Target, a DUF1496 domain-containing protein: MAHTRSLPELFLLIPLSLMLTSDAVRAKGFNHAQTFESSATTRLAQASSRDRGFVLPSKNIYCLVEAPEPEITYLRCEIVSGLNPMPPRPTQDPCELDWGGGLVLPQRGKAQPLCAGDTIRASYPTLNYGNTWKREGFTCQASTSGLTCTNTSGNKMFLSRKRWSVY

Starting nanobody, numbered sequentially: QVQLVESGGGLVQAGGSLRLSCAASGFISDRSIMWWYRQAPGKEREWVAAIIRSLRLSWYADSVKGRFTISRDNAKNTVYLQMNSLKPEDTAVYYCNVRNYDDSGTESNYWGQGTQVTVSA

Structure prediction before any mutation:
Amino acid sequence: MAHTRSLPELFLLIPLSLMLTSDAVRAKGFNHAQTFESSATTRLAQASSRDRGFVLPSKNIYCLVEAPEPEITYLRCEIVSGLNPMPPRPTQDPCELDWGGGLVLPQRGKAQPLCAGDTIRASYPTLNYGNTWKREGFTCQASTSGLTCTNTSGNKMFLSRKRWSVY
Amino acid sequence: QVQLVESGGGLVQAGGSLRLSCAASGFISDRSIMWWYRQAPGKEREWVAAIIRSLRLSWYADSVKGRFTISRDNAKNTVYLQMNSLKPEDTAVYYCNVRNYDDSGTESNYWGQGTQVTVSA
Repeated sequence: MAHTRSLPELFLLIPLSLMLTSDAVRAKGFNHAQTFESSATTRLAQASSRDRGFVLPSKNIYCLVEAPEPEITYLRCEIVSGLNPMPPRPTQDPCELDWGGGLVLPQRGKAQPLCAGDTIRASYPTLNYGNTWKREGFTCQASTSGLTCTNTSGNKMFLSRKRWSVY
Repeated sequence: QVQLVESGGGLVQAGGSLRLSCAASGFISDRSIMWWYRQAPGKEREWVAAIIRSLRLSWYADSVKGRFTISRDNAKNTVYLQMNSLKPEDTAVYYCNVRNYDDSGTESNYWGQGTQVTVSA
């Protein structure tokens, strides 16, 4: 991680630095063969990412572990019926996107209501009631009363049509 | 095609405070991760703080936790790093970074040119 010389990030970030990544040196985005190879790699990672998500049987709750970076891993859960009760929008740093469509739980720390302009809803495996799902340090248990997820620091979130909580 | 311009660096005595700003030009998606990194002389660049705009979640390196706060002003397309209780070991060039993702998940990565922070004993 710290050993990267930030090679991939540096060479992808600054226009001049992009030239030094092996994939970028293959004229990433400037050659269909290089772009296609990168797209195929992205598709394989995306297929693995679908295994990082689930949906409850009623299709009201969808969850996905997103890990765009090693330091940045979180469980994002969306609830189609919306959070009930709807949490108030924060007055400091207000959400300018859609509010209250779910919760996000970091690997450590408390969950917070979701502020998002997109959705994670997709075809994921079903997490049947009574079953437990574990991935990337998250443990989620599905029941007919709702979904409970716990992170590595012991913080929890609960989602159901009738109520939600974070602790 | 995002350009990042940092500002707010300078010389400050230990125990003091500075607020860094990173103004972004161009499109930044709601899934983007905005970072502050730093690089002290003779050391590798290290991450300091990160924020995902839409999730209102922030991450901090252990060395700055409780002293630094990352935040964002969406209207100004700007990310901030509030640095309190500064120590001489915080002396470094601080870099803003945006890892931007489009709707298809294609990643773009942008760096600013850096701003010097010097903390005198």

All structures and outcomes described here were predicted by computation, and none was measured.

## Round 1: N109W

N109, in CDR3 of the binder, had no stable contact with the target. N109W ranked level with the starting design and was not kept. The pose shifted, but the tryptophan only grazed target E69, apparently adding little.

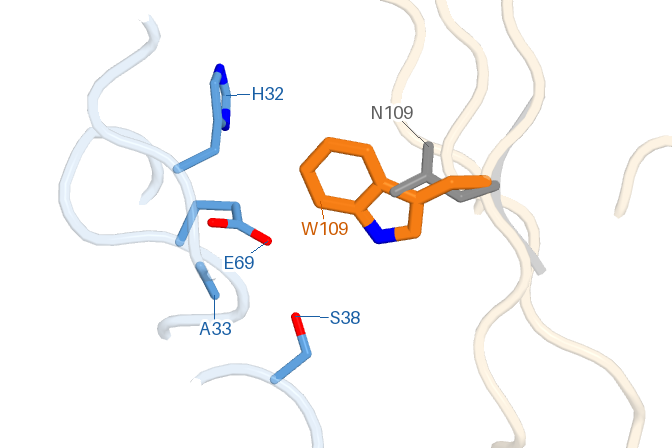
N109W near target H32, A33, S38 and E69, with the old side chain in gray, the new one in orange and target residues in blue. Dashes in these pictures mark polar contacts in a single prediction; the description keeps to bonds found in a majority of the models.

## Round 2: W35Y/R53I

W35 in CDR1 lay against target E69, E71 and I72, while R53 in CDR2 brushed target E96. The double mutant was inferior by the score and was dropped. Y35 retained only I72, I53 made no steady contact, and binder D30 came away from target L97. Reduced packing may explain the decline, but neither mutation was tested alone.

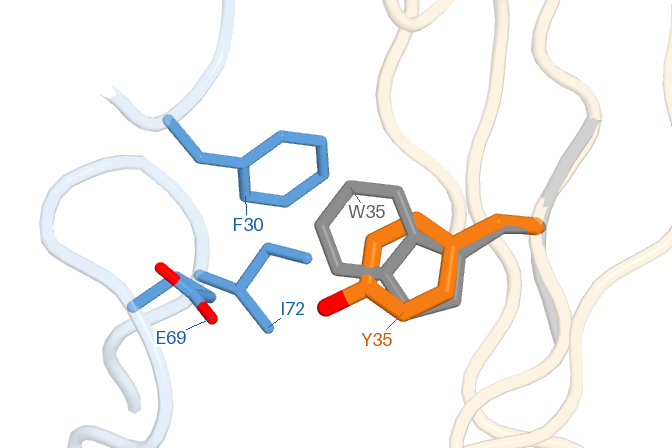
W35Y with target F30, E69 and I72.

## Round 3: Y110L

Y110 in CDR3 made no lasting contact with the target. Y110L left computed binding about the same, and the starting design remained the current lead. The leucine also found no partner, suggesting that this position contributed little.

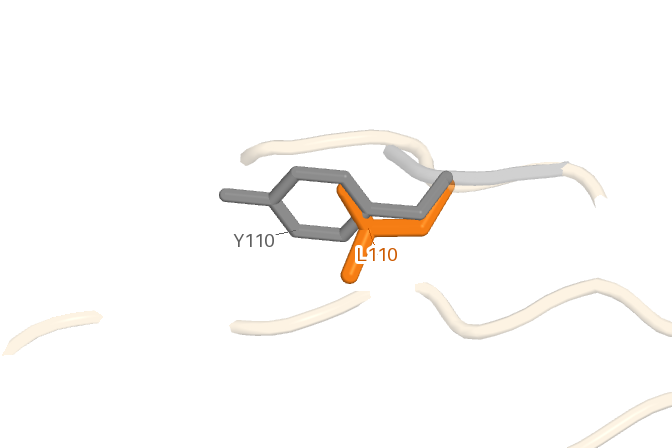
Y110L, with no target residue near enough to be drawn.

## Round 4: W35I/T106S

This pair replaced W35, which rested on target E69, E71 and I72, and T106, a CDR3 residue with no steady partner. The ranking hardly moved, and neither mutation was kept. I35 met target P68 and I72, while S106 stayed free. In the shifted pose, binder Y37 hydrogen-bonded to target E69 and binder R99 to the backbone of target P68, perhaps compensating for the missing ring.

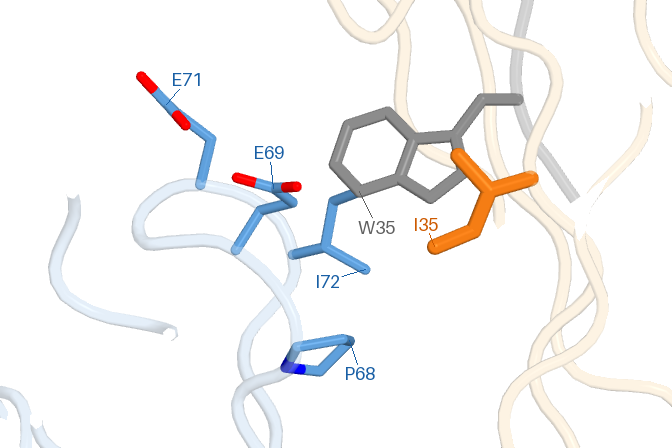
W35I with target P68, E69, E71 and I72.

## Round 5: D30E/E107R

D30 in CDR1 touched target L97 and hydrogen-bonded to the backbone of target G117, close to the like charge of D118. E107 in CDR3 sat near another target acid, E69. Computed binding went up, and D30E/E107R became the current lead. R107 formed a salt bridge with E69, while E30 kept only the L97 contact. Turning repulsion into attraction was a plausible cause, although this round alone could not separate the mutations.

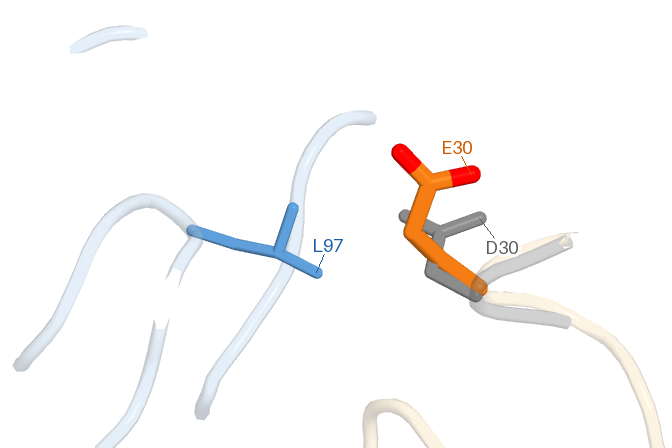
D30E with target L97.

## Round 6: E30D

Binder E30, which lay against target L97, was returned to aspartate with R107 left in place. The variant was comparable by the score, so the current lead kept E30. The shorter acid still reached L97. This pointed to E107R as the main source of the previous gain.

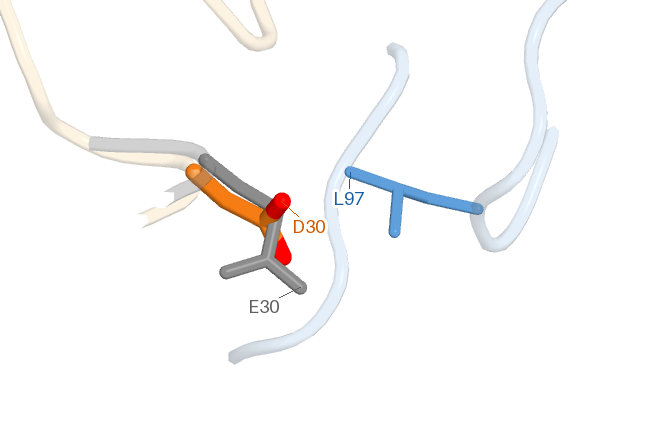
E30D with target L97.

## Round 7: G105S

G105 in CDR3 made only glancing contact with target E9. G105S ranked alongside the current lead and was set aside. The serine's backbone hydrogen-bonded to target S39, but that added bond brought no evident benefit.

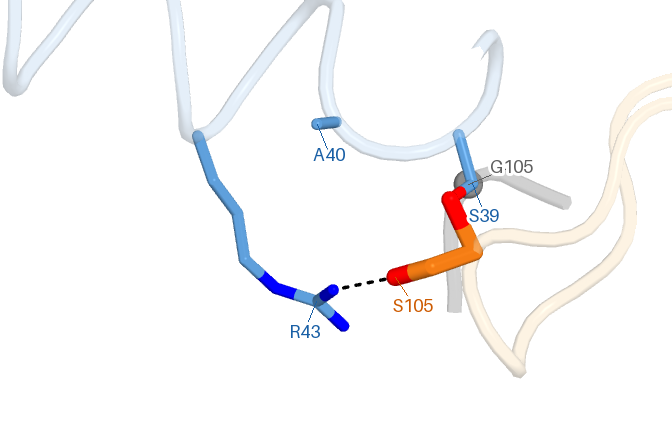
G105S with target S39, A40 and R43.

## Round 8: E30D/R31K

In CDR1, E30 touched target L97 and R31 formed a salt bridge with target D118. Computed binding held steady with both replaced, and the pair was not adopted. D30 and K31 preserved those interactions, probably because each mutation conserved the charge.

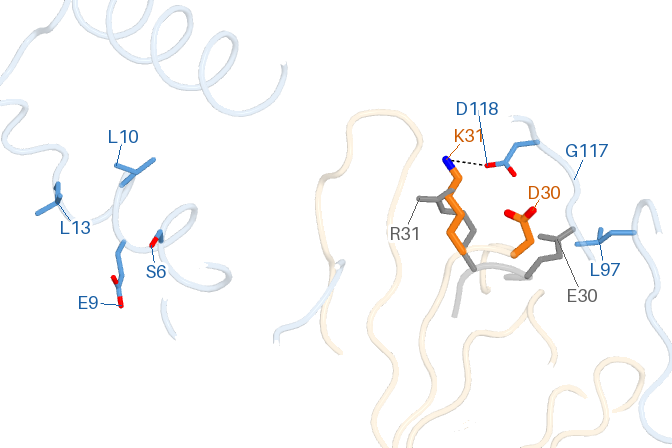
E30D/R31K with nearby target residues, including L97, G117 and D118.

## Round 9: W59F

W59 in CDR2 rested on target I72 and Y74. W59F was neither superior nor inferior by the score, and the tryptophan stayed. Phenylalanine kept both partners and added target P106, although binder R31 lost its salt bridge to target D118. A smaller aromatic ring seemed sufficient for this hydrophobic patch.

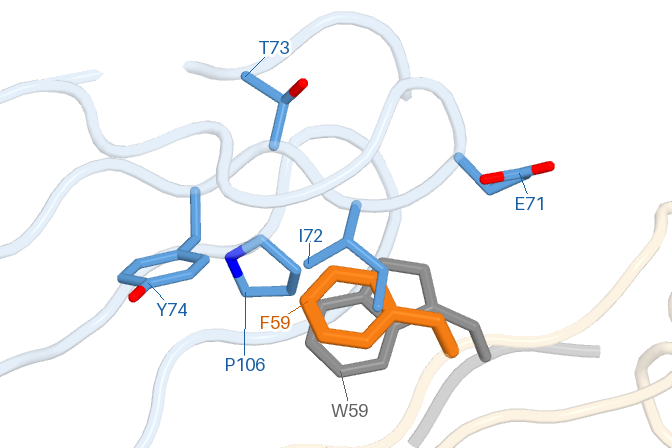
W59F with target E71, I72, T73, Y74 and P106.

## Round 10: S54V

S54 in CDR2 lightly touched target L97 and C115. Mutating it to valine made no appreciable difference to the ranking, so serine was retained. V54 packed against L97, as suits two nonpolar side chains, but the contact appeared to be worth little.

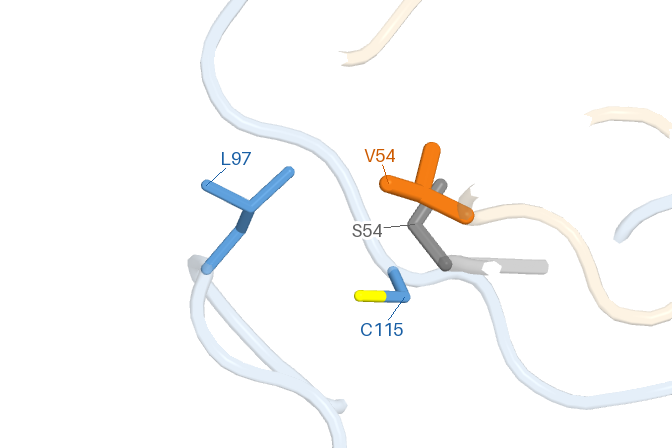
S54V with target L97 and C115.

## Round 11: L57V/R99D

L57 in CDR2 nestled against target Y74, V104, P106 and Q112, and R99 in CDR3 lay against target E69 in a salt bridge. Computed binding went down, and the pair was discarded. The shorter V57 lost Y74 and V104, while D99 placed a negative charge beside E69. Poorer packing, repulsion or both could have been responsible.

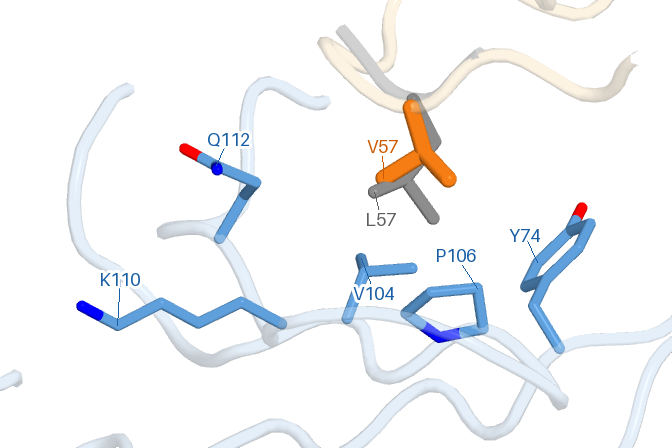
L57V with target Y74, V104, P106, K110 and Q112.

## Round 12: R99K

Binder R99, with its packing and salt bridge to target E69, was next mutated alone. R99K ranked higher and became the current lead. The lysine still lay against E69, but the salt bridge was absent in the shifted pose. The contacts did not explain the gain, though they suggested that this bridge was dispensable when the positive charge remained.

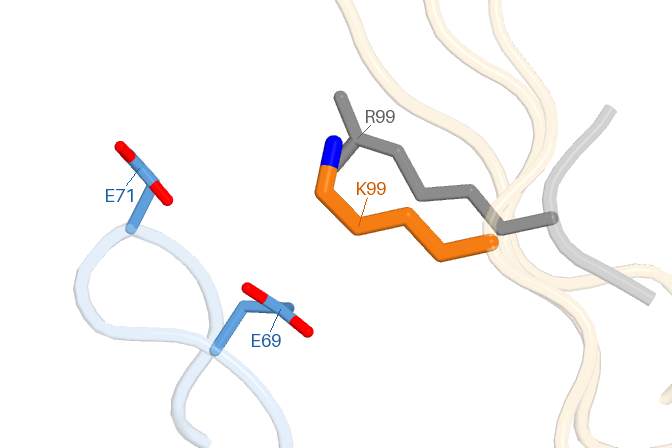
R99K with target E69 and E71.

## Round 13: E30D

Binder E30, still touching target L97, was shortened again, now in the presence of K99. The ranking was essentially unchanged, and E30 stayed. Aspartate maintained the L97 contact, again indicating that either acid served here.

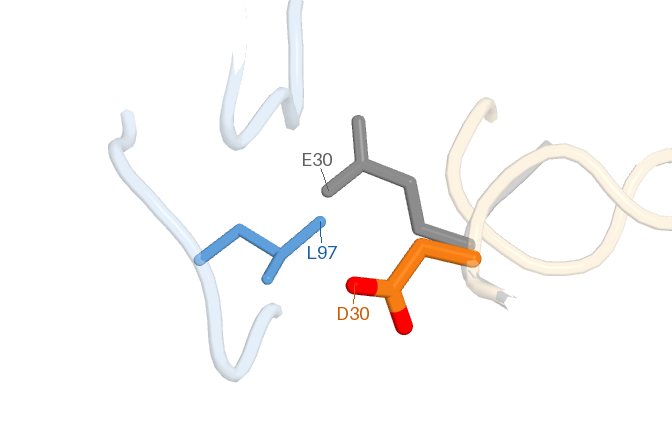
E30D beside target L97.

## Round 14: I52N

I52 in CDR2 leaned on target Y74. I52N proved superior by the score and was carried forward. The asparagine only skimmed Y74, but the pose shifted and contacts appeared elsewhere: binder E30 met target G117, binder S54 hydrogen-bonded to the backbone of target C115, and binder Y101 packed against target P68. The benefit may therefore have come indirectly, from a reseating of the loops.

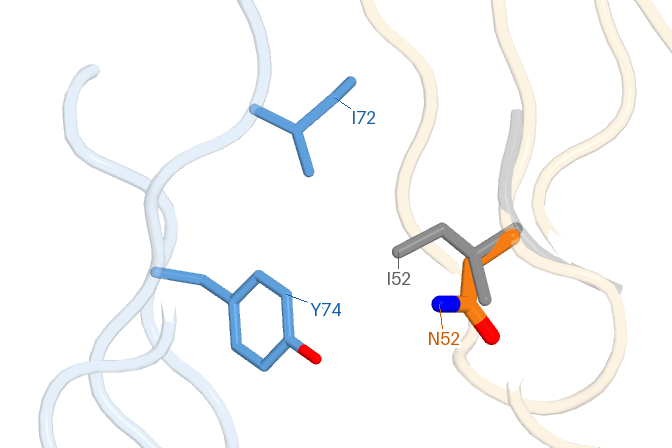
I52N with target I72 and Y74.

## Round 15: A50S

A50 in CDR2 was in marginal contact with target I72. A50S ranked lower than the current lead and was rejected. The serine touched I72 just as lightly, but the pose moved, and binder R56, R72 and R107 lost their packing against target Q112, D93 and E69, respectively. A hydroxyl may have been poorly accommodated beside the nonpolar I72, disturbing the wider fit.

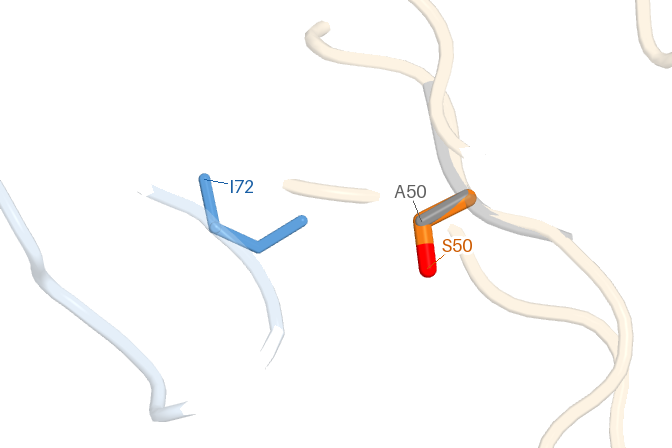
A50S with target I72.

## Final design and target preferences

The best design, D30E/I52N/R99K/E107R: QVQLVESGGGLVQAGGSLRLSCAASGFISERSIMWWYRQAPGKEREWVAAINRSLRLSWYADSVKGRFTISRDNAKNTVYLQMNSLKPEDTAVYYCNVKNYDDSGTRSNYWGQGTQVTVSA

It ranked far higher than the starting nanobody, and its interface was predicted with confidence.

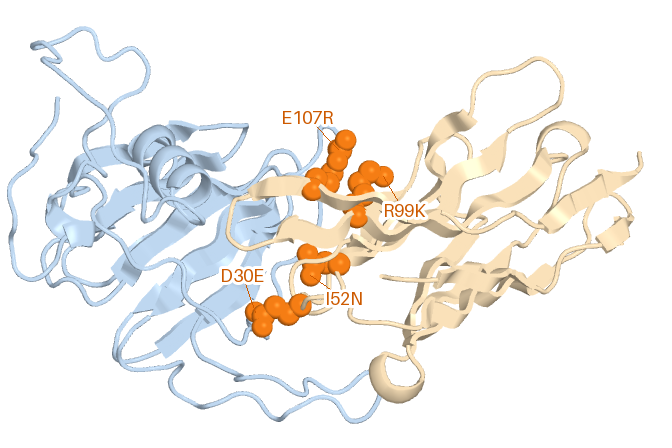
The whole final complex, with the target in pale blue, the binder in pale orange and side chains that differ from the start as orange spheres.

The predictions favored positive charge opposite the target's acids. Around target E69, binder R107 supplied a salt bridge and Y101 a hydrogen bond, while lysine was preferred to arginine at binder position 99. Binder R31 paired with target E66 and D118, and lysine had been tolerated there in an earlier design. Binder R56 and R72 both paired with target D93, although neither was varied.

The rest of the modelled interface was largely hydrophobic. Binder I33, W35 and W59 covered target I72 and its neighbours, with W47 against target E71, while binder L55 and L57 together covered target Y74, V104 and P106. Phenylalanine was tolerated at binder position 59, as was isoleucine at 35 alongside T106S. Either acid served at position 30, against target L97. Position 52 favored asparagine over isoleucine despite its lighter contact.

The predictions argued against an acid near target E69 and against serine at binder position 50. They also disfavored W35Y/R53I and L57V/R99D, each tested only as a pair. The mutations tried at binder positions 105, 106, 109 and 110, which had little or no contact with the target, offered no predicted gain.